# Stepwise substitutions in a nanobody against an FGGY C-terminal domain-containing carbohydrate kinase

The target is the carbohydrate kinase FGGY C-terminal domain-containing protein from Paenibacillus sp. N3.4.

Target sequence: MSLEWFKENFLGDYTYSQINVELQKKTIPNELIFLPYITGVNAPDYHADANGVFYGIKMKHDKFDLTLAIMEGVVHLLKKNMMCLEEIGVKAEMIISTGGGARSELWSQMKSDITAYIVAIPENEEAACLGAAMIGAVSEGLFASYEDAVQQCVVIKQKFIPRHPDRYQKKHKLFNRLFDQILPVYDYDAGNEILLKTGE

Starting nanobody, numbered sequentially along the chain: QVQLVESGGGLVQPGGRLRLSCAASGFTSFIHLRQWYRQSPGTERELVAAILSLLGITDYGDSVKGRFTISRDNAKTTVYLEMNSLKPEDTATYYCSAGNIPGVYWGRGTQVTVSS

Co-folded model of the target and the binder:
């Protein structure tokens, strides 16, 4: 996970709670973009030789600006992946967020604002997994309505609703452009590696 | 072509009520979220209310909770904002929005003026 990697390597003894305090001092969104290729297979734009990238670093930026960029970049990639799911016919109305990222209110509100979805934190993570399956079952007619499925399966502890989606639209477009434009650079680099190996 | 058309704005006295409507047309992608925002001159747009299109789950901005109600009519692809106990502070241009995965789309807005 990109944030865990960054914390372990660059944030020293800071706890996540201490990091959150420092991030609240920053202007959001910041001007940095992080392309999070380091840690995972990203289904919509799979590319085996992709690497992580920070774009737009300036002398004024510190480690917490880089931390914000990682958090935003992960969510921009989430939005990009959600667009691909919608293209194949997946309908979603809500993001159910669990685990460590769900504990950060800043990150959860950022997820909501960037994706334009309600982000819900479930009371019980097991019920949330079952609830996601039940939303799919409503689409196949197994429940009378989505309200009925949610009422039976998922107790929502907290919701984050979009409040400032305009703040991120321009940056999301730039993220997507960088995401696409970096692929030829990876191809060029891989092609040069092949040529150097073979002498051809 | 994508359109969001607000209606129902106007001049009303303090303590009065209005009902705003927003009809959506021309969307080819699933609309998962409908919202109302408002903006006074010199300020950022402020969230007023939100409703999920299928699930019907609602939420509200703090300044309007208990006074405003958002609702939807999926057959007409229309959302409503029932505004009660209006205050001069509610004076603003009210915009509806529709969220799908590519982004957020905005109506042209309707003026609400609360004045004695």
């Amino acid at each position: 996970m990109s944030l865990e990697w960054f914390k372990e390597n660059f944030l020293g003894d800071y706890t996540y709670s201490q990091i959150n305090v420092e991030l609240q001092k920053k202007t959001i969104p910041n001007e940095l973009i992080f392309l999070p290729y380091i840690t995972g297979v990203n289904a919509p734009d799979y590319h085996a030789d992709a690497n992580g990238v920070f774009y737009g670093i300036k002398m004024k930026h510190d480690k917490f600006d880089l931390t914000l960029a990682i958090m935003e970049g992960v969510v921009h990639l989430l939005k990009k992946n959600m667009m691909c799911l919608e293209e194949i016919g997946v309908k979603a109305e809500m993001i159910i967020s669990t685990g460590g990222g769900a504990r950060s209110e800043l990150w959860s509100q950022m997820k909501s604002d960037i994706t334009a979805y309600i982000v819900a934190i479930p009371e019980n993570e097991e019920a949330a997994c079952l609830g996601a399956a039940m939303i799919g079952a409503v689409s196949e007619g197994l429940f009378a309505s989505y309200e009925d499925a949610v009422q039976q399966c998922v107790v929502i502890k907290q919701k984050f609703i979009p409040r400032h989606p305009d703040r991120y639209q321009k940056k999301h477009k730039l993220f997507n452009r960088l995401f696409d434009q970096i692929l030829p650079v990876y191809d060029y680099d891989a092609g040069n590696e092949i040529l150097l190996k073979t002498g051809e | 072509q994508v359109q969001l058309v607000e209606s129902g704005g106007g001049l009303v006295q303090p303590g009065g009520r209005l009902r705003l409507s927003c009809a959506a047309s021309g969307f080819t992608s699933f609309i998962h979220l409908r919202q109302w925002y408002r903006q006074s001159p010199g300020t950022e747009r402020e969230l007023v209310a939100a409703i999920l299109s299928l699930l019907g789950i609602t939420d509200y901005g703090d300044s309007v909770k208990g006074r405003f109600t958002i609702s939807r009519d999926n057959a007409k692809t229309t959302v409503y904002l029932e505004m009660n106990s209006l205050k001069p502070e509610d004076t603003a241009t009210y915009y509806c929005s529709a969220g799908n995965i590519p982004g957020v789309y905005w109506g042209r807005g309707t003026q609400v003026t609360v004045s004695s």

Every structure and binding outcome below was computed by a structure prediction model, and none was measured.

## Step 1: p.Ser29Gly, p.His32Leu, p.Thr58Ser

Two substitutions fall in CDR1 and one in CDR2. In the starting design, Ser29 only grazes target Glu86. His32 lies against target Glu93 and Tyr117 and hydrogen-bonds to the backbone of Ala116, while the backbone of Thr58 bonds to target Lys159. So, the triple variant versus the best design so far: it is predicted to bind far more weakly. The model finds no dependable placement for it, so there are no new contacts to read. Leucine cannot replace histidine's polar contact, which may contribute, but the three changes are not separated. The starting design stays.

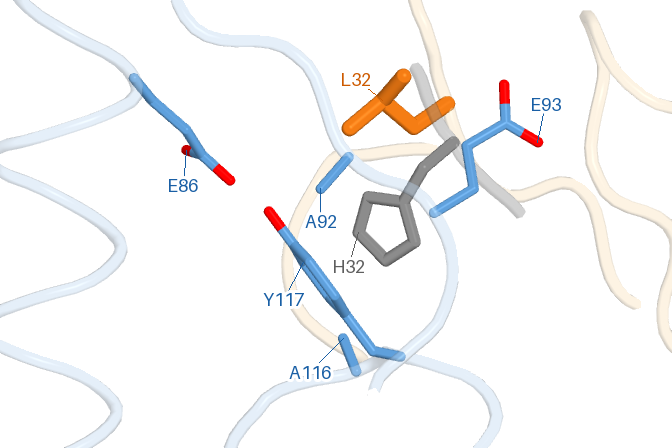
Close-up of p.His32Leu near target Glu86, Ala92, Glu93, Ala116 and Tyr117, with the old side chain gray, the new one orange and target residues blue. Each close-up shows one of several predicted models, with close polar atoms joined by dashes; some don't hold up in repeat predictions, and the text doesn't count them.

## Step 2: p.Leu52Thr, p.Leu54Arg

Both residues sit in CDR2. Leu52 rests against target Glu93 and Ile118; Leu54 touches Glu93 and bonds to it through its backbone. Logged against the best design so far, the pair is predicted to be better. Thr52 now hydrogen-bonds to Glu93. Arg54 keeps the backbone bond, lies along Lys91 and Glu93, and bonds to the backbone of Lys91. Polar side chains probably suit charged Glu93 better than leucines do, though the two effects are not isolated. Both substitutions are carried forward.

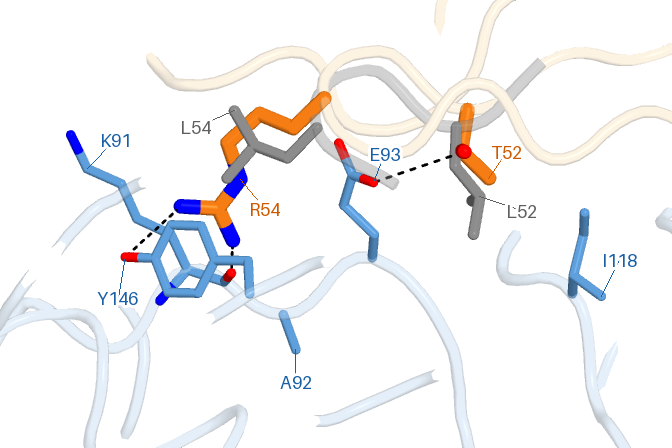
Close-up of p.Leu54Arg and p.Leu52Thr with target Lys91, Ala92, Glu93, Ile118 and Tyr146.

## Step 3: p.His32Phe, p.Leu55Asn

His32, in CDR1, contacts target Glu93 and Tyr117 and bonds to the backbone of Ala116. Leu55, in CDR2, offers a backbone hydrogen bond to Glu93. Bottom line on p.His32Phe with p.Leu55Asn: much poorer predicted binding. Again the variant has no reliable placement. Phenylalanine is aromatic but cannot form histidine's side-chain hydrogen bond, a possible part of the loss; the share due to Asn55 is unknown. Neither substitution is kept.

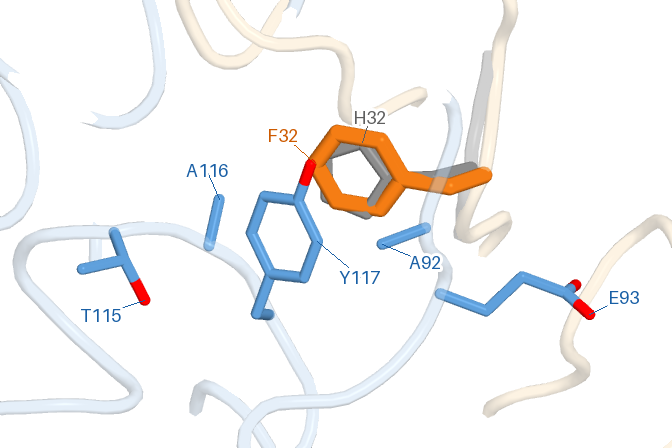
Close-up of p.His32Phe with target Ala92, Glu93, Thr115, Ala116 and Tyr117.

## Step 4: p.Arg54Ser, p.Pro102Arg

Arg54, gained in step 2, reaches target Lys91 and Glu93. Pro102, in CDR3, only brushes Lys79. Predicted affinity for the target after p.Arg54Ser with p.Pro102Arg: about unchanged. Ser54 keeps the backbone bond to Glu93 and adds one from its side chain, but contact with Lys91 goes. Arg102 still does little more than brush Lys79. A short polar residue seems able to serve at position 54 too. The best design so far stays as it was.

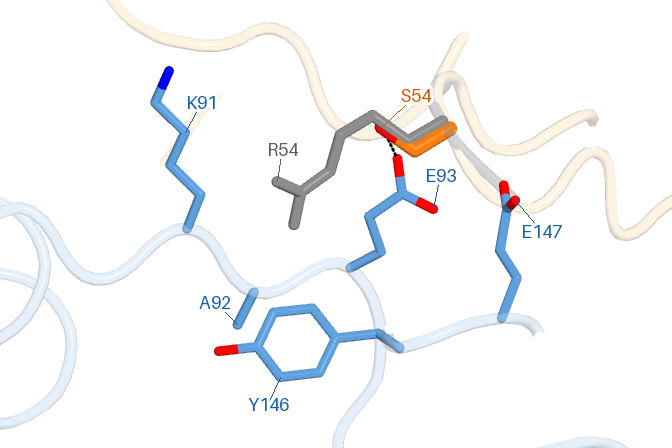
Close-up of p.Arg54Ser with target Lys91, Ala92, Glu93, Tyr146 and Glu147.

## Step 5: p.Leu55Ala, p.Pro102Leu

Leu55 holds target Glu93 through its backbone, and Pro102 makes only slight contact with Lys79. Against the target, the p.Leu55Ala, p.Pro102Leu variant is predicted to perform on par with the best design so far. Ala55 retains the backbone bond and touches Glu147, while Leu102 adds a faint contact with Met83. Elsewhere, Thr52 loses its hydrogen bond to Glu93. Because the bond at position 55 comes from the backbone, a small side chain may be enough there. Neither substitution is carried forward.

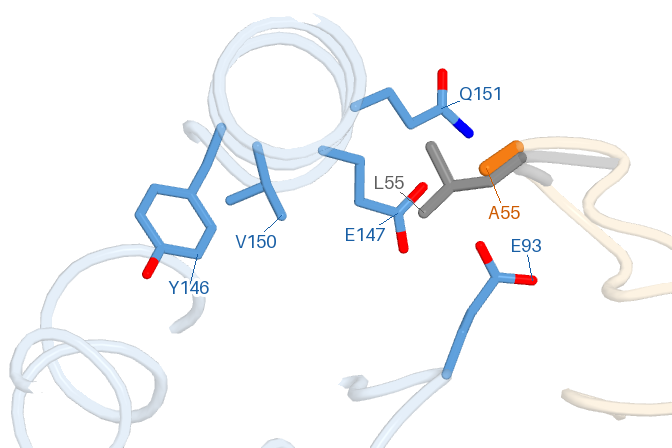
Close-up of p.Leu55Ala with target Glu93, Tyr146, Glu147, Val150 and Gln151.

## Step 6: p.Thr58Gly, p.Asp59Lys

These neighbors close CDR2. The backbone of Thr58 bonds to target Lys159, and Asp59 lies against Ile161. So, the p.Thr58Gly, p.Asp59Lys variant versus the best design so far: it is predicted to bind far more weakly. No trustworthy placement emerges. Lys59 would bring a positive charge toward positively charged Lys159, and that repulsion may contribute, but Gly58 could matter as well. The best design so far is unchanged.

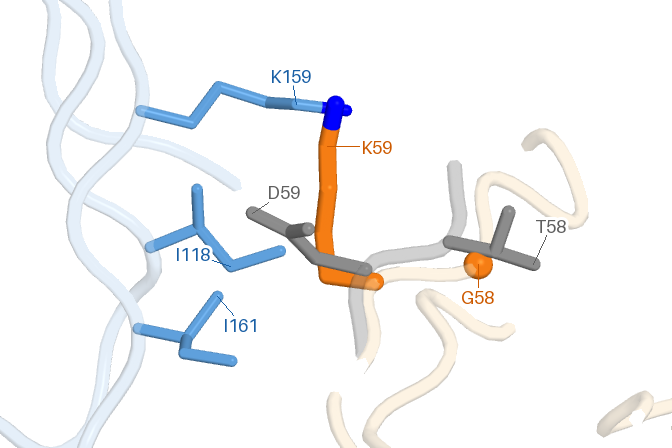
Close-up of p.Asp59Lys and p.Thr58Gly, laid onto the earlier design's pose, with target Ile118, Lys159 and Ile161.

## Step 7: p.Asp59Tyr, p.Ile101Leu

Asp59 rests on target Ile161. Ile101, in CDR3, sits among Met82, Met83, Glu86 and Tyr117. Logged against the best design so far, this pair is predicted to be about equivalent. Tyr59 keeps Ile161 and gains a hydrogen bond to Arg163; Leu101 keeps all four neighbors and adds a backbone bond to Lys79. Meanwhile the salt bridge from binder Glu44 to target Arg167 disappears, as does Arg54's contact with Lys91. Gains and losses may roughly cancel. Neither substitution is kept.

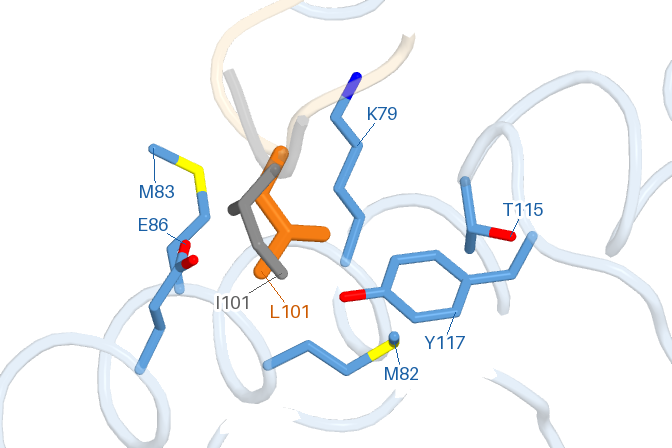
Close-up of p.Ile101Leu with target Lys79, Met82, Met83, Glu86, Thr115 and Tyr117.

## Step 8: p.Phe30Glu, p.His32Trp, p.Ser53Lys

In CDR1, Phe30 covers target Lys91 and Glu93, and His32 contacts Glu93, Tyr117 and the backbone of Ala116. In CDR2, the backbone of Ser53 bonds to Glu93. Bottom line on this triple substitution: much poorer predicted binding. Glu30 forms a salt bridge with Lys91, and Trp32 keeps histidine's contacts while adding Glu86. Lys53, however, loses the backbone bond, and Glu44 loses its salt bridge with Arg167. Glu30 also puts a negative charge near acidic Glu93, a plausible but unisolated cost. The best design so far stays.

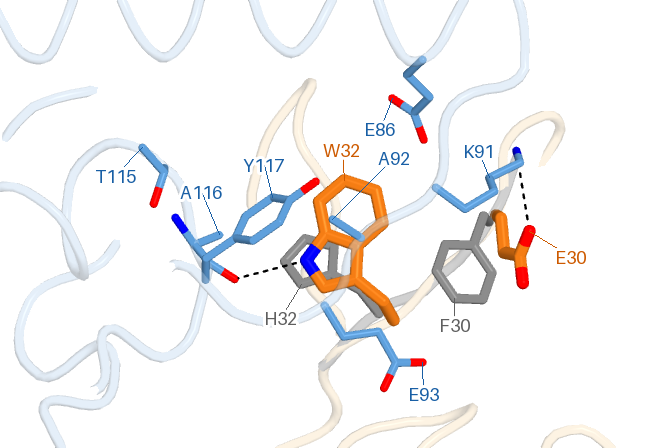
Close-up of p.His32Trp and p.Phe30Glu with target Glu86, Lys91, Ala92, Glu93, Thr115, Ala116 and Tyr117.

## Step 9: p.Thr52Tyr, p.Ser53Asp, p.Val104Thr

Thr52 hydrogen-bonds to target Glu93, and Ser53 does so through its backbone. Val104, in CDR3, lies against Pro165 and has a backbone bond to Gln169. Predicted affinity for the target after these three substitutions: about unchanged. The binder shifts on the surface. Tyr52 spreads over Glu93, Tyr117 and Ile118 and bonds to the backbones of Ala116 and Ile118. Asp53 keeps its backbone bond despite lying near like-charged Glu93, and Thr104 only skims Gln169. Tyrosine's larger surface may offset losses elsewhere, including Leu33's contact with Ile118. None of the three is carried forward.

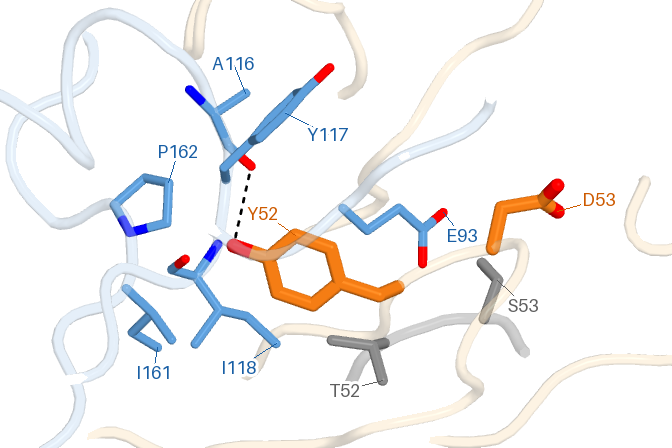
Close-up of p.Thr52Tyr and p.Ser53Asp with target Glu93, Ala116, Tyr117, Ile118, Ile161 and Pro162.

## Step 10: p.Ser53Gln, p.Pro102Leu, p.Val104Pro

Ser53 bonds to target Glu93 through its backbone, Pro102 grazes Lys79, and Val104 contacts Pro165 and Gln169. Against the target, this triple variant is predicted to perform on par with the best design so far. Gln53 preserves the backbone bond. Leu102 touches Met83 and Gln169 lightly, and Pro104 rests on Pro165 and Gln169 without the old backbone bond. Nonpolar contact with Pro165 survives the change to proline, which may help explain the small effect. The best design so far is retained.

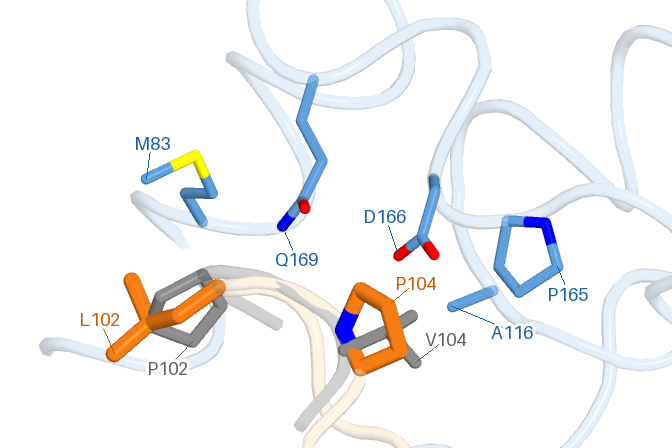
Close-up of p.Val104Pro and p.Pro102Leu with target Met83, Ala116, Pro165, Asp166 and Gln169.

## Step 11: p.Phe30Arg, p.Gly99Asn

Phe30 lies over target Lys91 and Glu93, while Gly99, in CDR3, has no lasting contact with the target. So, the p.Phe30Arg, p.Gly99Asn variant versus the best design so far: it is predicted to bind tighter. Arg30 forms a salt bridge with Glu86, stays against Lys91 and bonds to the backbone of Ala92. Asn99 touches Ala116 and bonds to its backbone. A positive charge probably suits acidic Glu86, but Asn99 may share the benefit. Both substitutions are carried forward.

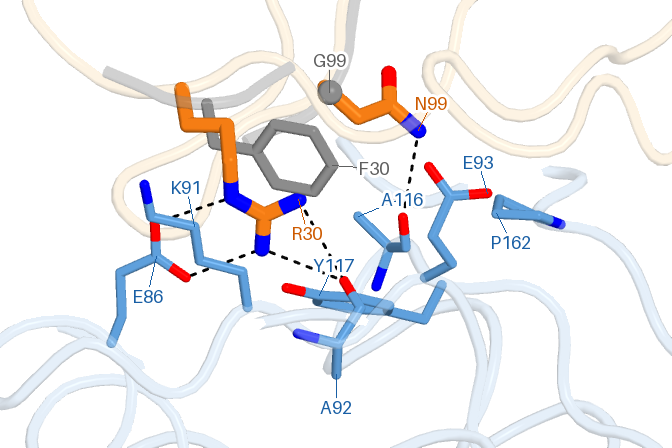
Close-up of p.Phe30Arg and p.Gly99Asn with target Glu86, Lys91, Ala92, Glu93, Ala116, Tyr117 and Pro162.

## Step 12: p.His32Tyr, p.Val104Leu

In the updated design His32 rests on target Tyr117, and Val104 on Pro165. Logged against the best design so far, this pair is predicted to be far worse. Tyr32 contacts Glu93, Ala116 and Tyr117, and Arg30 gains a salt bridge with Glu93. Leu104 leaves Pro165 for Asp166 and Gln169, and Leu33 loses Ile118. These mixed contacts do not account for so large a predicted drop. Neither substitution is kept.

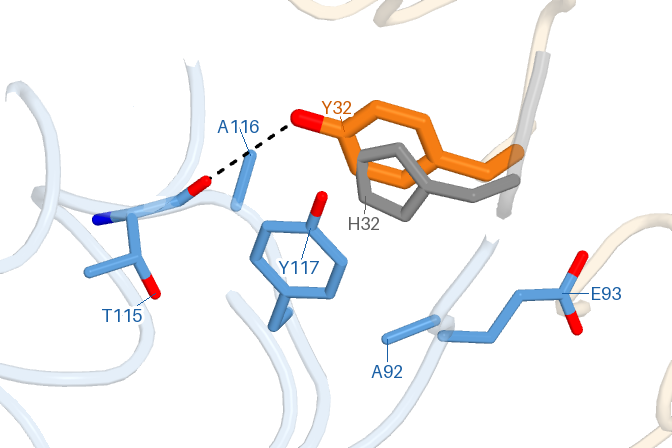
Close-up of p.His32Tyr with target Ala92, Glu93, Thr115, Ala116 and Tyr117.

## Step 13: p.Ile57Val, p.Ile101Leu

Ile57, in CDR2, lies against target Met94; Ile101 nestles among Met82, Met83, Glu86 and Tyr117. Bottom line on p.Ile57Val with p.Ile101Leu: predicted binding is about unaffected. Val57 still meets Met94, and Leu101 keeps its neighbors while adding a backbone bond to Lys79. Exchanging similar nonpolar side chains probably leaves these surfaces equally well covered. The best design so far stays.

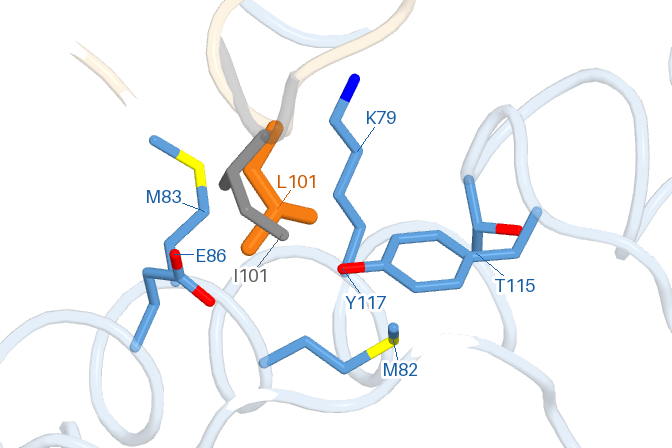
Close-up of p.Ile101Leu with target Lys79, Met82, Met83, Glu86, Thr115 and Tyr117.

## Step 14: p.Leu33Ile, p.Leu55Phe, p.Gly56Ala

Leu33, in CDR1, covers target Ile118 and Pro162. In CDR2, Leu55 touches Glu93 and Glu147 and has a backbone bond to Glu93, which Gly56 merely grazes. Predicted affinity for the target after these substitutions: reduced. Ile33 and Phe55 reproduce the old contacts, and Ala56 has none that lasts. Asn99 loses its bond to the backbone of Ala116, but the contacts do not show which substitution is responsible. None is carried forward.

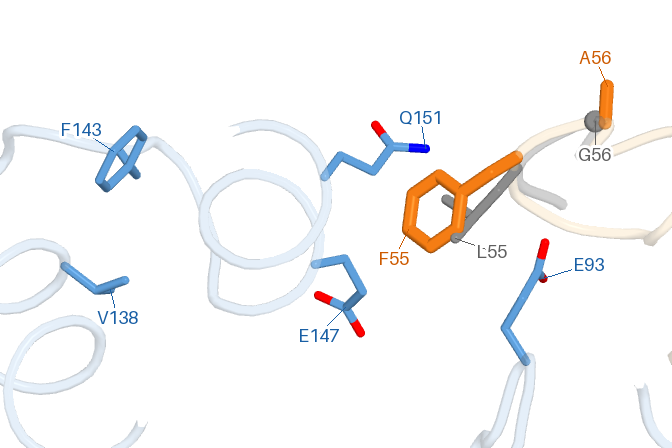
Close-up of p.Leu55Phe and p.Gly56Ala with target Glu93, Val138, Phe143, Glu147 and Gln151.

## Step 15: p.Leu33Gln, p.Leu55Met, p.Val104Leu

Leu33 contacts target Ile118 and Pro162, Leu55 contacts Glu93 and Glu147, and Val104 contacts Pro165. Against the target, this triple variant is predicted to perform worse than the best design so far. The binder shifts. Gln33 bonds to the backbone of Pro162 but gives up Ile118; Met55 moves to Met94 and Ile118, keeping its backbone bond to Glu93; Leu104 adds Asp166 and Gln169. Binder Gln35 loses its contacts with Pro162. Polar glutamine is probably a poorer match for nonpolar Ile118, though the other changes may contribute. The best design so far remains.

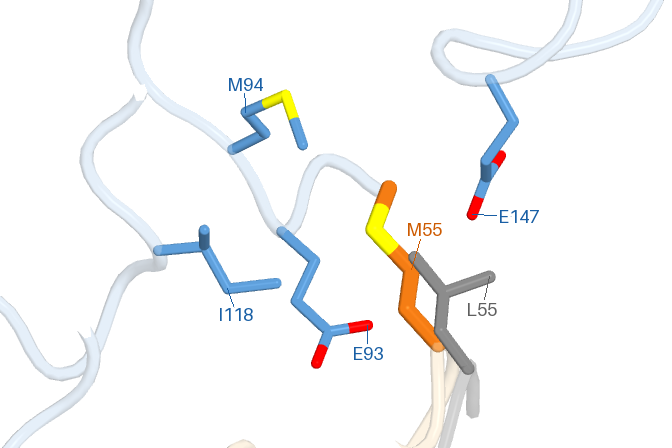
Close-up of p.Leu55Met, with the old binder laid onto the new pose, near target Glu93, Met94, Ile118 and Glu147.

## Step 16: p.Ser53Val, p.Asn100Thr, p.Pro102Arg

Ser53 now only skims target Glu93, Asn100 has no lasting contact, and Pro102 brushes Lys79. So, the p.Ser53Val, p.Asn100Thr, p.Pro102Arg variant versus the best design so far: it is predicted to bind tighter. Val53 has a backbone bond to Glu93, Thr100 remains without steady contact, and Arg102 rests on Met83 and forms a salt bridge with Glu87. That charge pairing is a likely contributor, unproven because three residues changed together. In step 4, Arg102 lacked this salt bridge. All three substitutions are kept.

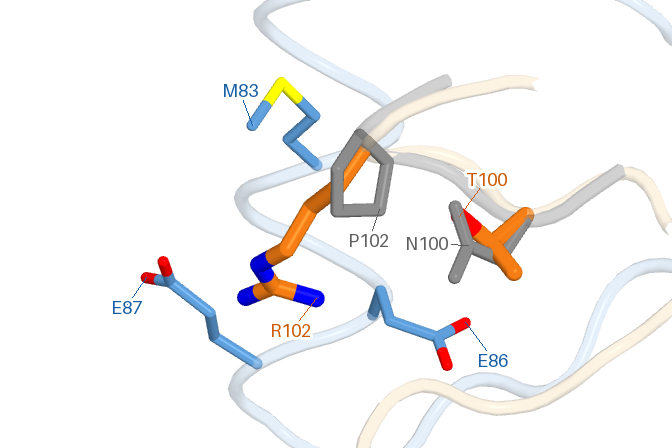
Close-up of p.Pro102Arg and p.Asn100Thr with target Met83, Glu86 and Glu87.

## The final design

The step 16 variant is the best overall, and is predicted to bind far better than the starting nanobody. It carries p.Phe30Arg, p.Leu52Thr, p.Ser53Val, p.Leu54Arg, p.Gly99Asn, p.Asn100Thr and p.Pro102Arg.

Final nanobody sequence: QVQLVESGGGLVQPGGRLRLSCAASGFTSRIHLRQWYRQSPGTERELVAAITVRLGITDYGDSVKGRFTISRDNAKTTVYLEMNSLKPEDTATYYCSANTIRGVYWGRGTQVTVSS

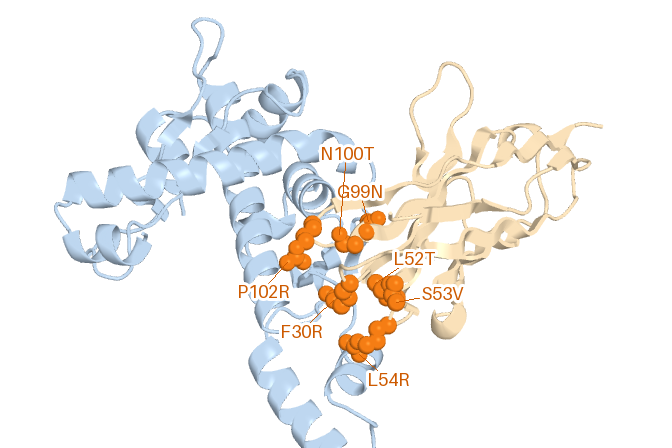
The whole final complex, with the target pale blue, the binder pale orange and the side chains that differ from the start shown as orange spheres.

## What this target wants from a binder

The predictions favor positive charge facing the target's acidic helix: Arg30 pairs with Glu86 and Arg102 with Glu87. Both arrived with other substitutions, so their separate value is uncertain. Glu30 appears only in a much weaker set.

Around target Glu93, CDR2 favors polar side chains at 52 and 54 over the original leucines, and serine does about as well as arginine at 54. Backbone bonds matter here too. Position 53 accepts aspartate, glutamine or valine in sets that hold or improve predicted binding, whereas lysine falls in a poor one. At 55, leucine or alanine is the safer choice; asparagine, phenylalanine and methionine all occur in weaker sets.

His32 is best left alone: leucine, phenylalanine, tryptophan and tyrosine each accompany a large predicted loss, though never as single changes. Thr58 also deserves caution, since serine and glycine both appear in failing sets. At 59, aspartate or tyrosine looks preferable to lysine.

The nonpolar surfaces call for matching side chains: leucine at 33 for Ile118 and Pro162, isoleucine or valine at 57 for Met94, and isoleucine or leucine at 101 for Met82 and Met83. At 104, valine, threonine and proline are tolerated, while leucine occurs only in weaker sets. Asn99 adds a polar contact with Ala116. Framework residues Tyr37, Glu44 and Leu47 also touch the target, but were never varied.